# Designing a minibinder for a plant AB hydrolase-1 domain

The target is an AB hydrolase-1 domain-containing protein from Pentapetalae.

Target sequence: MILVGPSLGAAVAIDFAVNHPEAVQNLVLIDASVYAEGTGNLANLPRIVAYAGVYLLKSLPLRFYVNVLAFNGISLSTSIDWTNVGRLHCLFPWWEDATVNFMISGGYNVSDQIDQVKQKTLIIWGEDDKIISNKLAVRLHCELPDAIIHQIPDCGHLPHVERPSSLKVFLIIEVNGGRWKKHHH

Starting binder: HRRPRLVLLEAFPGPPDDGRPQAFAFEPDDDGRVRVYVGSDRPVDDDVARIIRELAELYVRLNSGLFSDEPPEIRSITIVLADGTERVVRR

Here is the predicted structure of the unmutated complex.
């Protein structure tokens, strides 16, 4: 199968690909969250402060604002749909506890597994991603054994939502096998 | 049948244990059947199943161009556990 892992899903995709290489033909990593070398100073928060912050993140105005920040330009209907994605995640019974524990535990870090990925990997990144820097895309490209990188201009954190047609062109190349050729070696 | 499966893997913070993410793998087909792989053998309760169904509906709409040029209307959504147990949550 071809695994497409955006953001935190990229970390899970890398872990899966390293541990089950026979199941994964190719990886597609989109604005990957794989270098979380901790949640930084969030890990030092008192639990009461962390829960207060997570409670505020449930509010619809803040969910909508964060989604507006994540995208460079999308339709109103797409913005509403993505805001509803955030709302639905907050409805899982474990969401508050899980989010606080994620912040305090230092996050999910797969940086020591990246060089073990044997599958051909497509890296896609929004050039205007305000959440995860493009410098990390370049670092990920250097550390993956067999990877190609494409950056999408005028695109934010979620190219698969914001620019699906652009992403599809790169996936058609990968799915056809014979078009996934390495040009940088 | 000859083409590799394309699976969208979405992750978020999961049940508190060791801070590991919760992941769902979304696989829509060309006939409007959507499979959601949960990666656990434990049964999914009705409230969680409803949230997963609604998320799958949104993700398929938001990512329709990723999976198909002309995406079909959703005909079904099925949750698949790690042991292969299936639960239809939308027809």
């Amino acid at each position: 199968m071809i695994l497409v892992g955006p953001s935190l899903g990229a970390a899970v995709a890398i872990d899966f690909a390293v541990n089950h290489p026979e199941a994964v033909q190719n990886l597609v990593l989109i604005d990957a969250s794989v270098y979380a070398e901790g949640t930084g100073n969030l890990a030092n928060l008192p639990r009461i402060v962390a829960y207060a912050g997570v409670y505020l993140l449930k509010s619809l105005p803040l969910r909508f604002y964060v989604n507006v920040l994540a995208f460079n330009g999308i339709s109103l209907s797409t913005s509403i749909d993505w805001t509803n994605v955030g709302r639905l995640h907050c409805l899982f019974p474990w969401w508050e506890d899980a989010t606080v524990n994620f912040m305090i535990s230092g996050g999910y870090n797969v940086s020591d597994q990246i060089d073990q990925v044997k599958q051909k990997t497509l890296i896609i990144w929004g050039e205007d991603d305000k959440i995860i820097s493009n410098k990390l895309a370049v670092r990920l490209h250097c550390e993956l054994p067999d990877a190609i990188i494409h950056q999408i201009p005028d695109c934010g954190h979620l190219p698969h939502v914001e620019r699906p047609s652009s992403l599809k062109v790169f996936l058609i190349i990968e799915v056809n096998g014979g078009r996934w050729k390495k040009h940088h070696h | 049948h000859r083409r590799p499966r394309l699976v969208l893997l979405e992750a978020f913070p999961g049940p508190p244990d060791d801070g590991r993410p919760q992941a769902f793998a979304f696989e829509p087909d060309d006939d409007g059947r959507v499979r959601v792989y949960v990666g656990s053998d434990r049964p999914v309760d009705d409230d969680v199943a409803r949230i997963i169904r609604e998320l799958a509906e949104l993700y398929v709409r938001l990512n329709s161009g990723l999976f198909s040029d002309e995406p079909p209307e959703i005909r079904s959504i099925t949750i698949v556990l790690a042991d292969g147990t299936e639960r239809v949550v939308r027809r």

Every structure here is computed, and every verdict on binding is a prediction drawn from those models rather than a measurement.

## The binder's first strand and its loops

We begin with S68A, whose predicted affinity equals that of the running best, the starting binder. This loop residue hydrogen-bonds to target K168 through its backbone, which alanine does too. The serine hydroxyl seems dispensable.

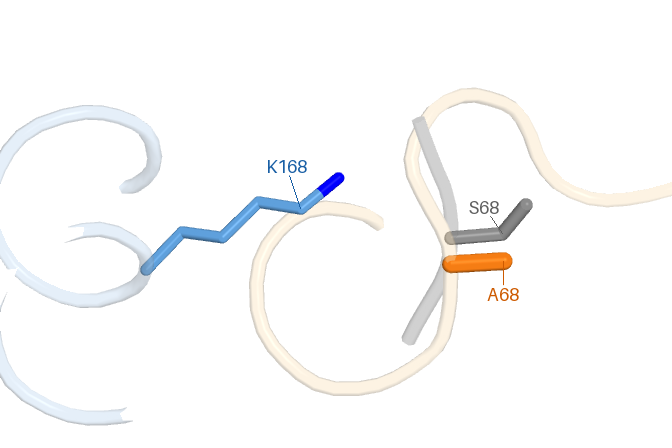
S68A beside target K168, with the old side chain gray, the new one orange and target residues blue. Here and below, any dashes link polar atoms that lie close in one sampled model; the description keeps to bonds found in a majority of the models.

The P4H variant shows unchanged binding in the model. Proline, just ahead of the binder's first strand, rests against target I2. Histidine keeps that contact, reaches target V175 and hydrogen-bonds to Q25, without evident benefit.

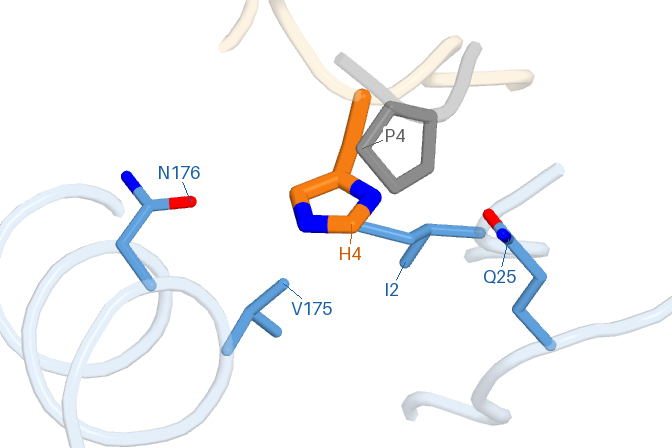
P4H with target I2, Q25, V175 and N176.

Together, L8W, P16H and G65E likely leave complex formation unaffected. On the strand, tryptophan retains leucine's contacts with target V4 and P6 and extends to I30 and H160. In the loops, H16 gives up proline's contact with target D97, while E65 makes a backbone hydrogen bond to K168. Gains and losses may cancel.

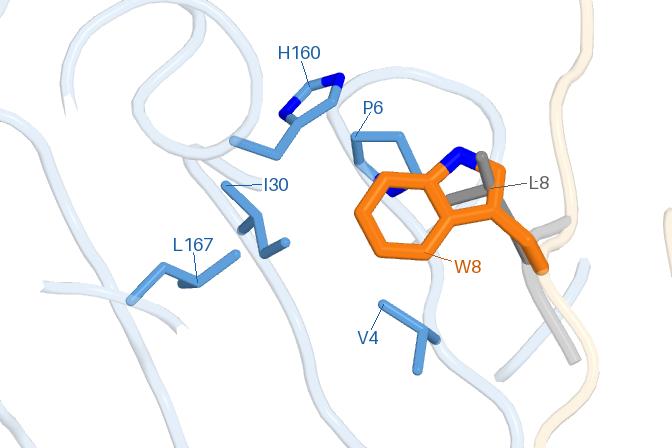
L8W with target V4, P6, I30, H160 and L167.

For P4S, the computed call is no difference. Like histidine, serine touches target I2 and hydrogen-bonds to Q25. Quite different side chains fare alike here, suggesting a permissive position.

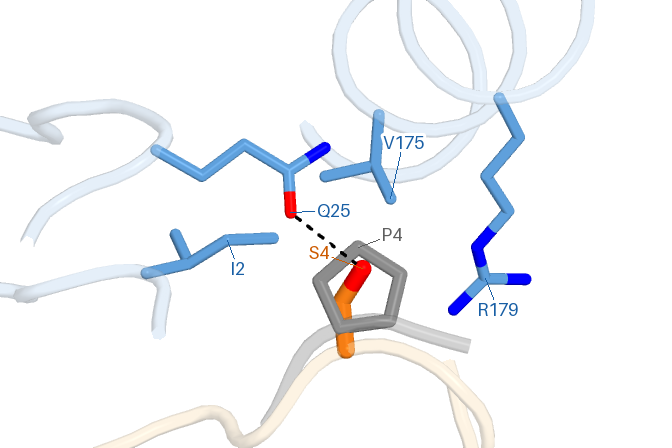
P4S with target I2, Q25, V175 and R179.

With V7F, Y59L and S68A in place, the target is predicted to be engaged as well as by the running best. Phenylalanine preserves valine's contacts with target M1 and L3 and its backbone pairing with I2 and V4. On the binder's helix, L59 still meets target W82 and V85 but cannot make tyrosine's hydrogen bond to H89. A68 loses its hold on target K168. Neither polar link looks essential in this combination.

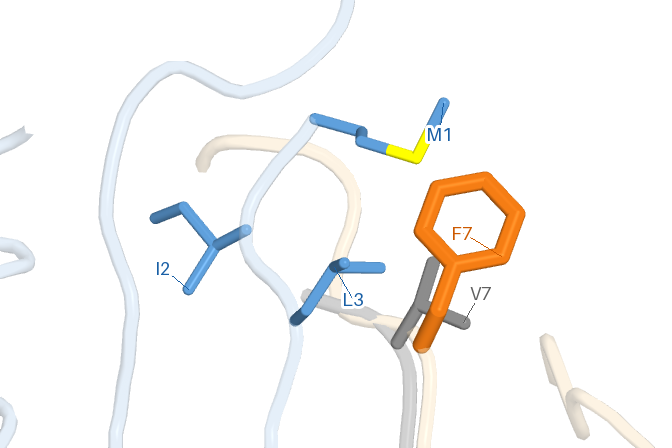
V7F with target M1, I2 and L3.

The candidate combining L9F, P21V and L62A is worth a look, because it impairs predicted binding. On the strand, F9 keeps leucine's contacts and adds target A13 and F16. Loop residue V21 holds target Y108 but loses V12. On the helix, A62 retains only target W82, letting go of T78 and D81. Thinner packing at 21 or 62, or crowding at 9, could be responsible; we cannot separate them.

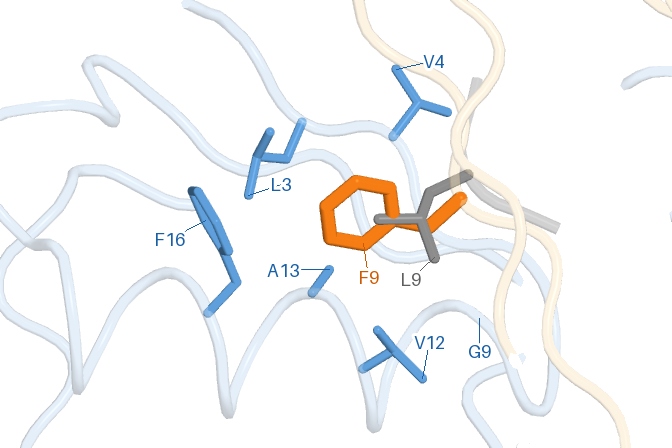
L9F with target L3, V4, G9, V12, A13 and F16.

The modelled affinity conferred by P21W matches that of the running best. Tryptophan covers target V12 and Y108, as proline does, and spreads onto A11 and V110. The contacts do not explain why this broader coverage earns nothing.

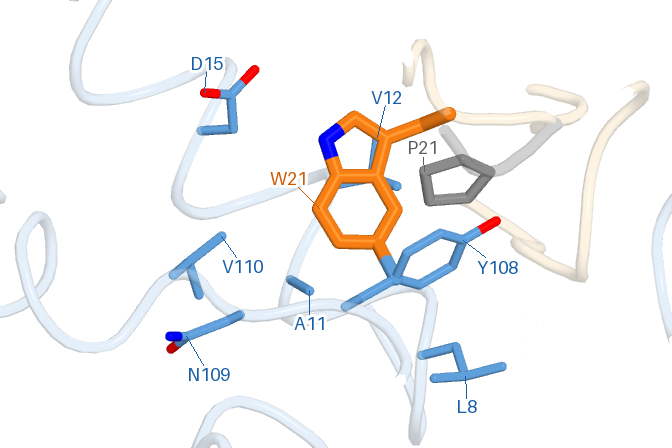
P21W with target L8, A11, V12, D15, Y108, N109 and V110.

## The binder's helix

The variant carrying G14K, V48I and L55I shows no change in predicted binding. Loop position 14 only grazes the target as either glycine or lysine. On the helix, I48 meets target F92, P93 and W94 just as valine does. I55 keeps target L88, H89 and F92 but loses V85, and binder Y59 loses its bond to H89. This largely hydrophobic face appears to tolerate modest reshaping.

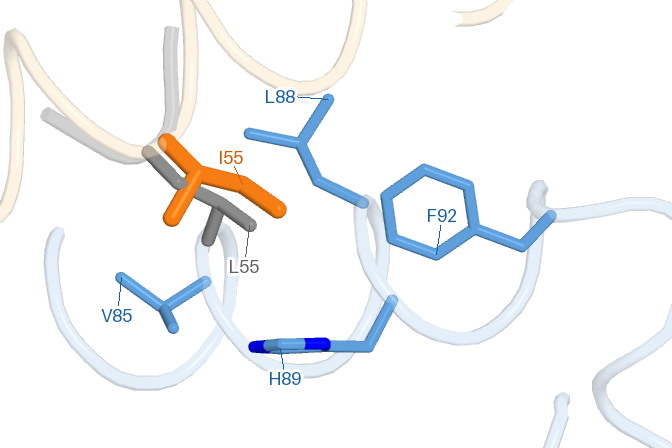
L55I with target V85, L88, H89 and F92.

L58V, Y59L and N63Y probably leave complex formation as it is. The shorter V58 loses target N84, and L59 keeps only V85. Just past the helix, where asparagine hardly reaches the target, Y63 lies against W82, H160 and V161 and hydrogen-bonds to H160. That ring may compensate for the trimmed helix. The running best is still the starting binder.

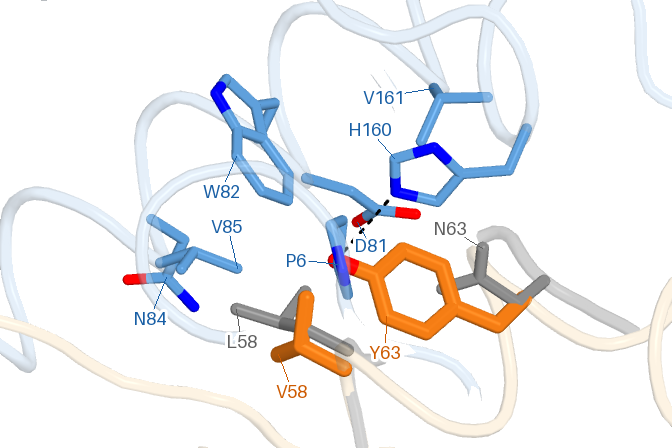
L58V and N63Y with target P6, D81, W82, N84, V85, H160 and V161.

For L58Q, the model's call is no difference. Leucine spans target D81, N84 and V85, whereas polar glutamine touches V85 alone. Leucine's extra reach apparently contributes little.

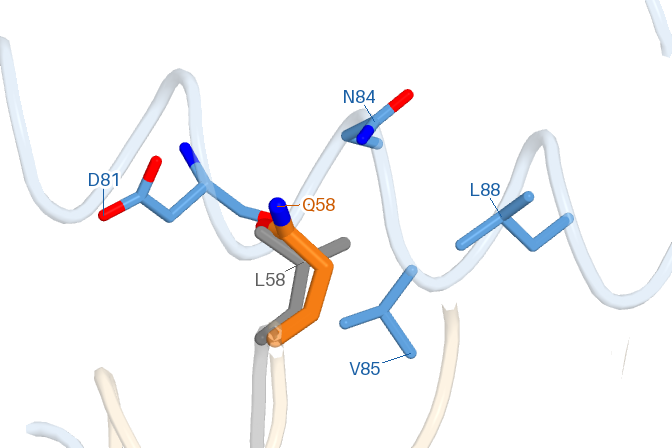
L58Q with target D81, N84, V85 and L88.

## The loop after the helix, and the strands

With E10A, A23V and L66A, modelled engagement of the target is on a par with the running best. Strand residue E10 only brushes target P6 and H160, and alanine makes no lasting contact. On the second strand, V23 meets target V12 as alanine does. A66 trades target L167 and L171 for H160 and P164, while binder F67 moves onto V4, L167 and L171. The loop seems to rearrange so that this hydrophobic patch stays covered.

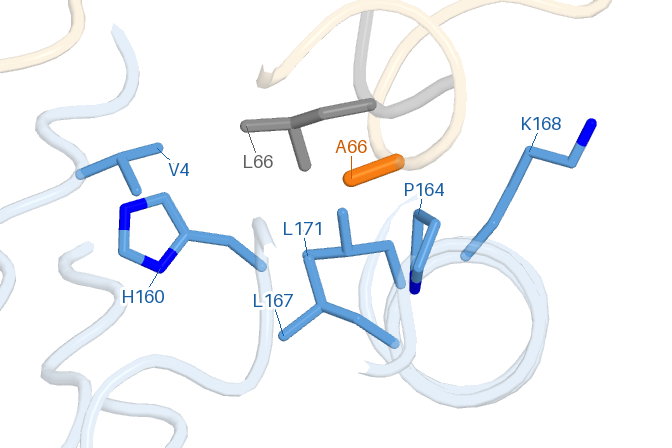
L66A with target V4, H160, P164, L167, K168 and L171.

G65F deserves a look, because it improves predicted binding. Glycine, with no side chain, merely skims target P164 and K168. Phenylalanine settles against V4, H160, P164, L167 and L171. Binder L66 loses target L171, and binder D69 loses its salt bridge to K168, although binder F67 gains a backbone hydrogen bond there. Burying an aromatic ring in this mostly nonpolar patch plausibly outweighs the losses. G65F is carried forward as the new running best.

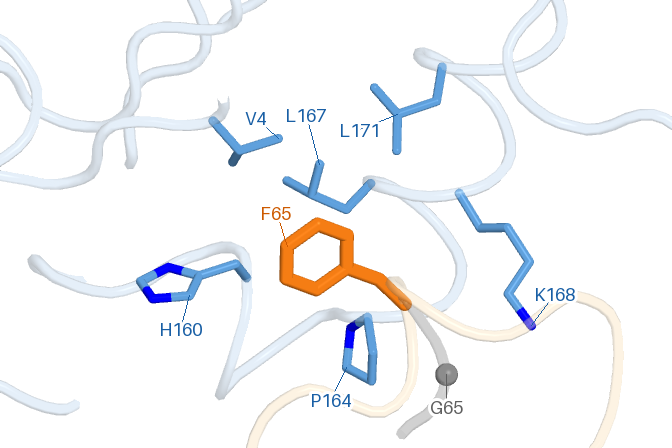
G65F with target V4, H160, P164, L167, K168 and L171.

The affinity expected from A23S equals that of the new running best. Serine touches target V12 just as alanine does, and its hydroxyl finds no target partner. Either small side chain seems adequate.

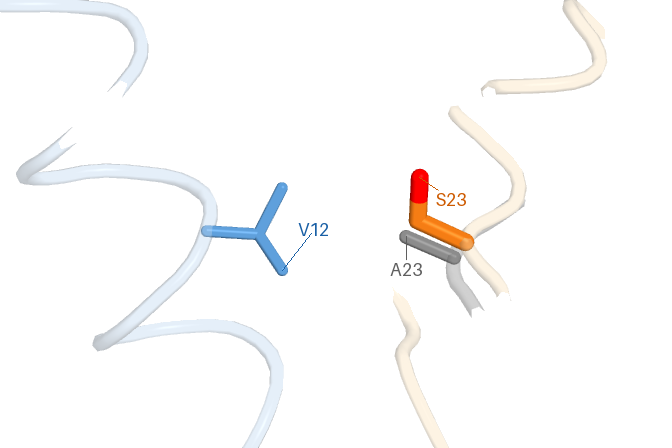
A23S with target V12.

The variant with L9I, F12M and D31E shows improved binding in the model. In the running best, binder L9 contacts target L3, V12 and A13; isoleucine exchanges A13 for G9 and preserves the backbone bond to V4. Binder M12 meets target H89 and F92, as phenylalanine does. Loop position 31 has no stable target contact before or after, and binder G14 gains a backbone hydrogen bond to target Y108.

Isoleucine's branched shape suits a strand, and flexible methionine may fit more comfortably, but the contacts change little and no single substitution can take the credit. All three join G65F in the running best.

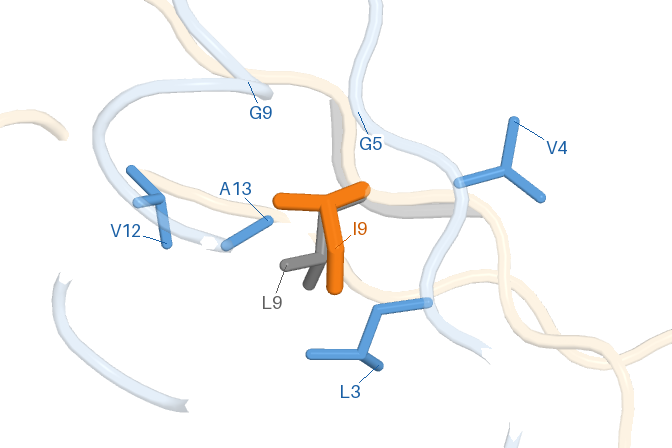
L9I with target L3, V4, G5, G9, V12 and A13.

On this background, S68A likely leaves complex formation unaffected. Serine now only grazes target K168, R179 and W180, and alanine grazes K168 alone, consistent with a peripheral position.

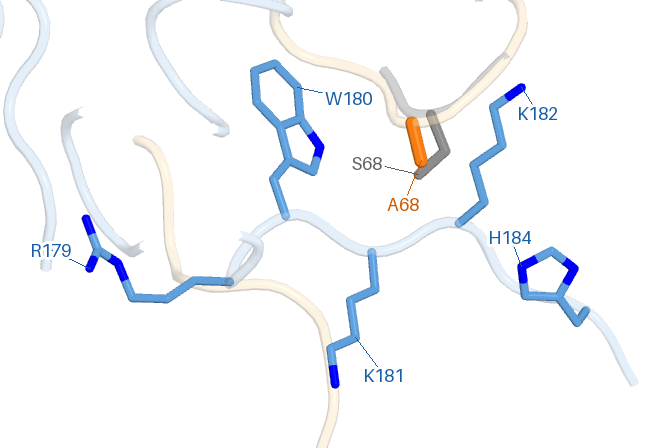
S68A with target R179, W180, K181, K182 and H184.

For I9P, the predicted call is far worse. Isoleucine lies against target L3, G9 and V12 while its backbone hydrogen-bonds to V4. Proline touches V4, G5, V12 and A13, but loses L3, G9 and that bond. Lacking an amide hydrogen, it probably disrupts the pairing between binder and target strands, which leucine, phenylalanine and isoleucine all maintain. Farther away, binder F65 also slips off target V4. We keep isoleucine.

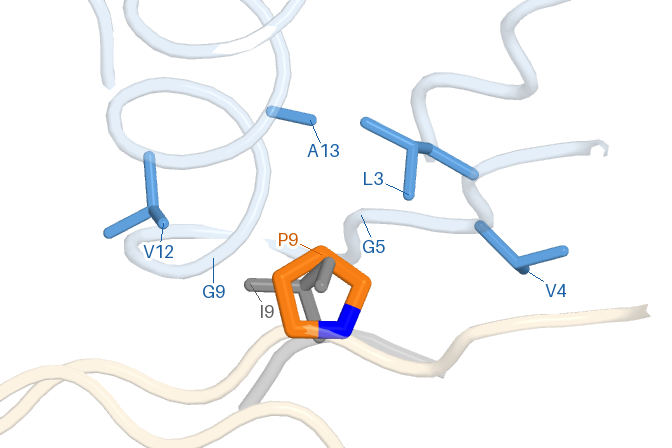
I9P with target L3, V4, G5, G9, V12 and A13.

With P21Y in place, the target is expected to be engaged as well as by the running best. Tyrosine keeps proline's contacts with target V12 and Y108 and adds D15. As with tryptophan, a larger ring brings no apparent advantage.

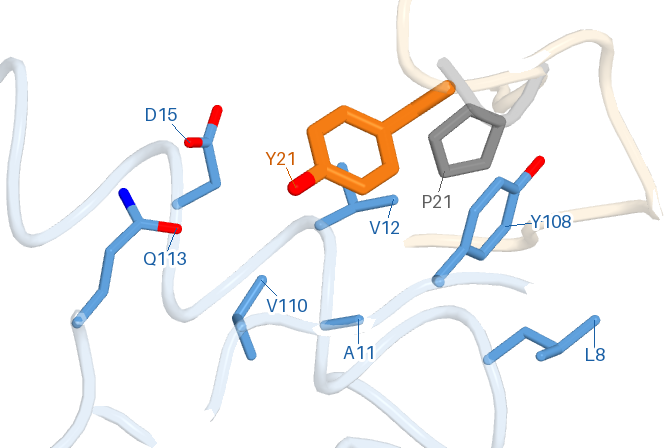
P21Y with target L8, A11, V12, D15, Y108, V110 and Q113.

## The whole interface

The best design overall carries L9I, F12M, D31E and G65F. It is predicted to bind far better than the starting binder, with a confidently modelled interface.

Final binder: HRRPRLVLIEAMPGPPDDGRPQAFAFEPDDEGRVRVYVGSDRPVDDDVARIIRELAELYVRLNSFLFSDEPPEIRSITIVLADGTERVVRR

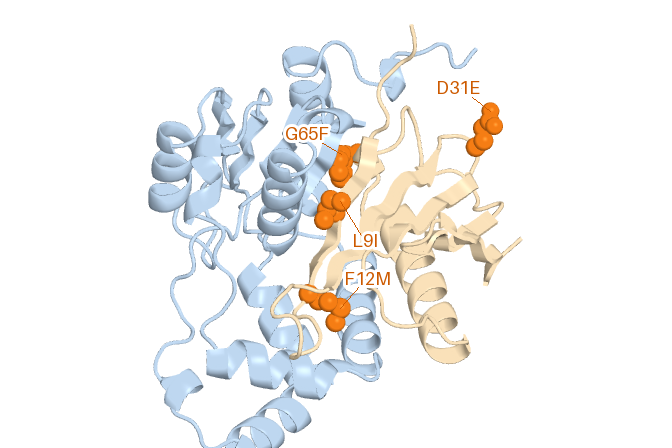
The final complex, with the target pale blue, the binder pale orange and side chains that differ from the start as orange spheres.

So what does this target want? The predictions favor an intact strand pairing, with the backbones of binder residues 5, 7 and 9 bonded to target I2 and V4. Position 9 suits a hydrophobic side chain facing target L3 and V12. Isoleucine serves there, accompanied by methionine at 12 against target H89 and F92.

They also favor a large hydrophobic side chain at binder position 65, covering target V4, H160, P164, L167 and L171. Phenylalanine there is the only substitution to improve predicted binding on its own.

Along the helix, the best model retains nonpolar residues at 48, 51, 52 and 55, gathered around target L88 and F92. Binder L62 lies against target W82, and binder R61 forms a salt bridge with D81. Positions 4, 23, 58 and 68 tolerate the substitutions tried, and extra bulk at 21 offers no predicted gain.

Above all, the predictions argue against proline at position 9, and also against combining L9F, P21V and L62A. Added contacts alone often change nothing; what the models favor is covering the exposed hydrophobic patch while keeping the strands paired.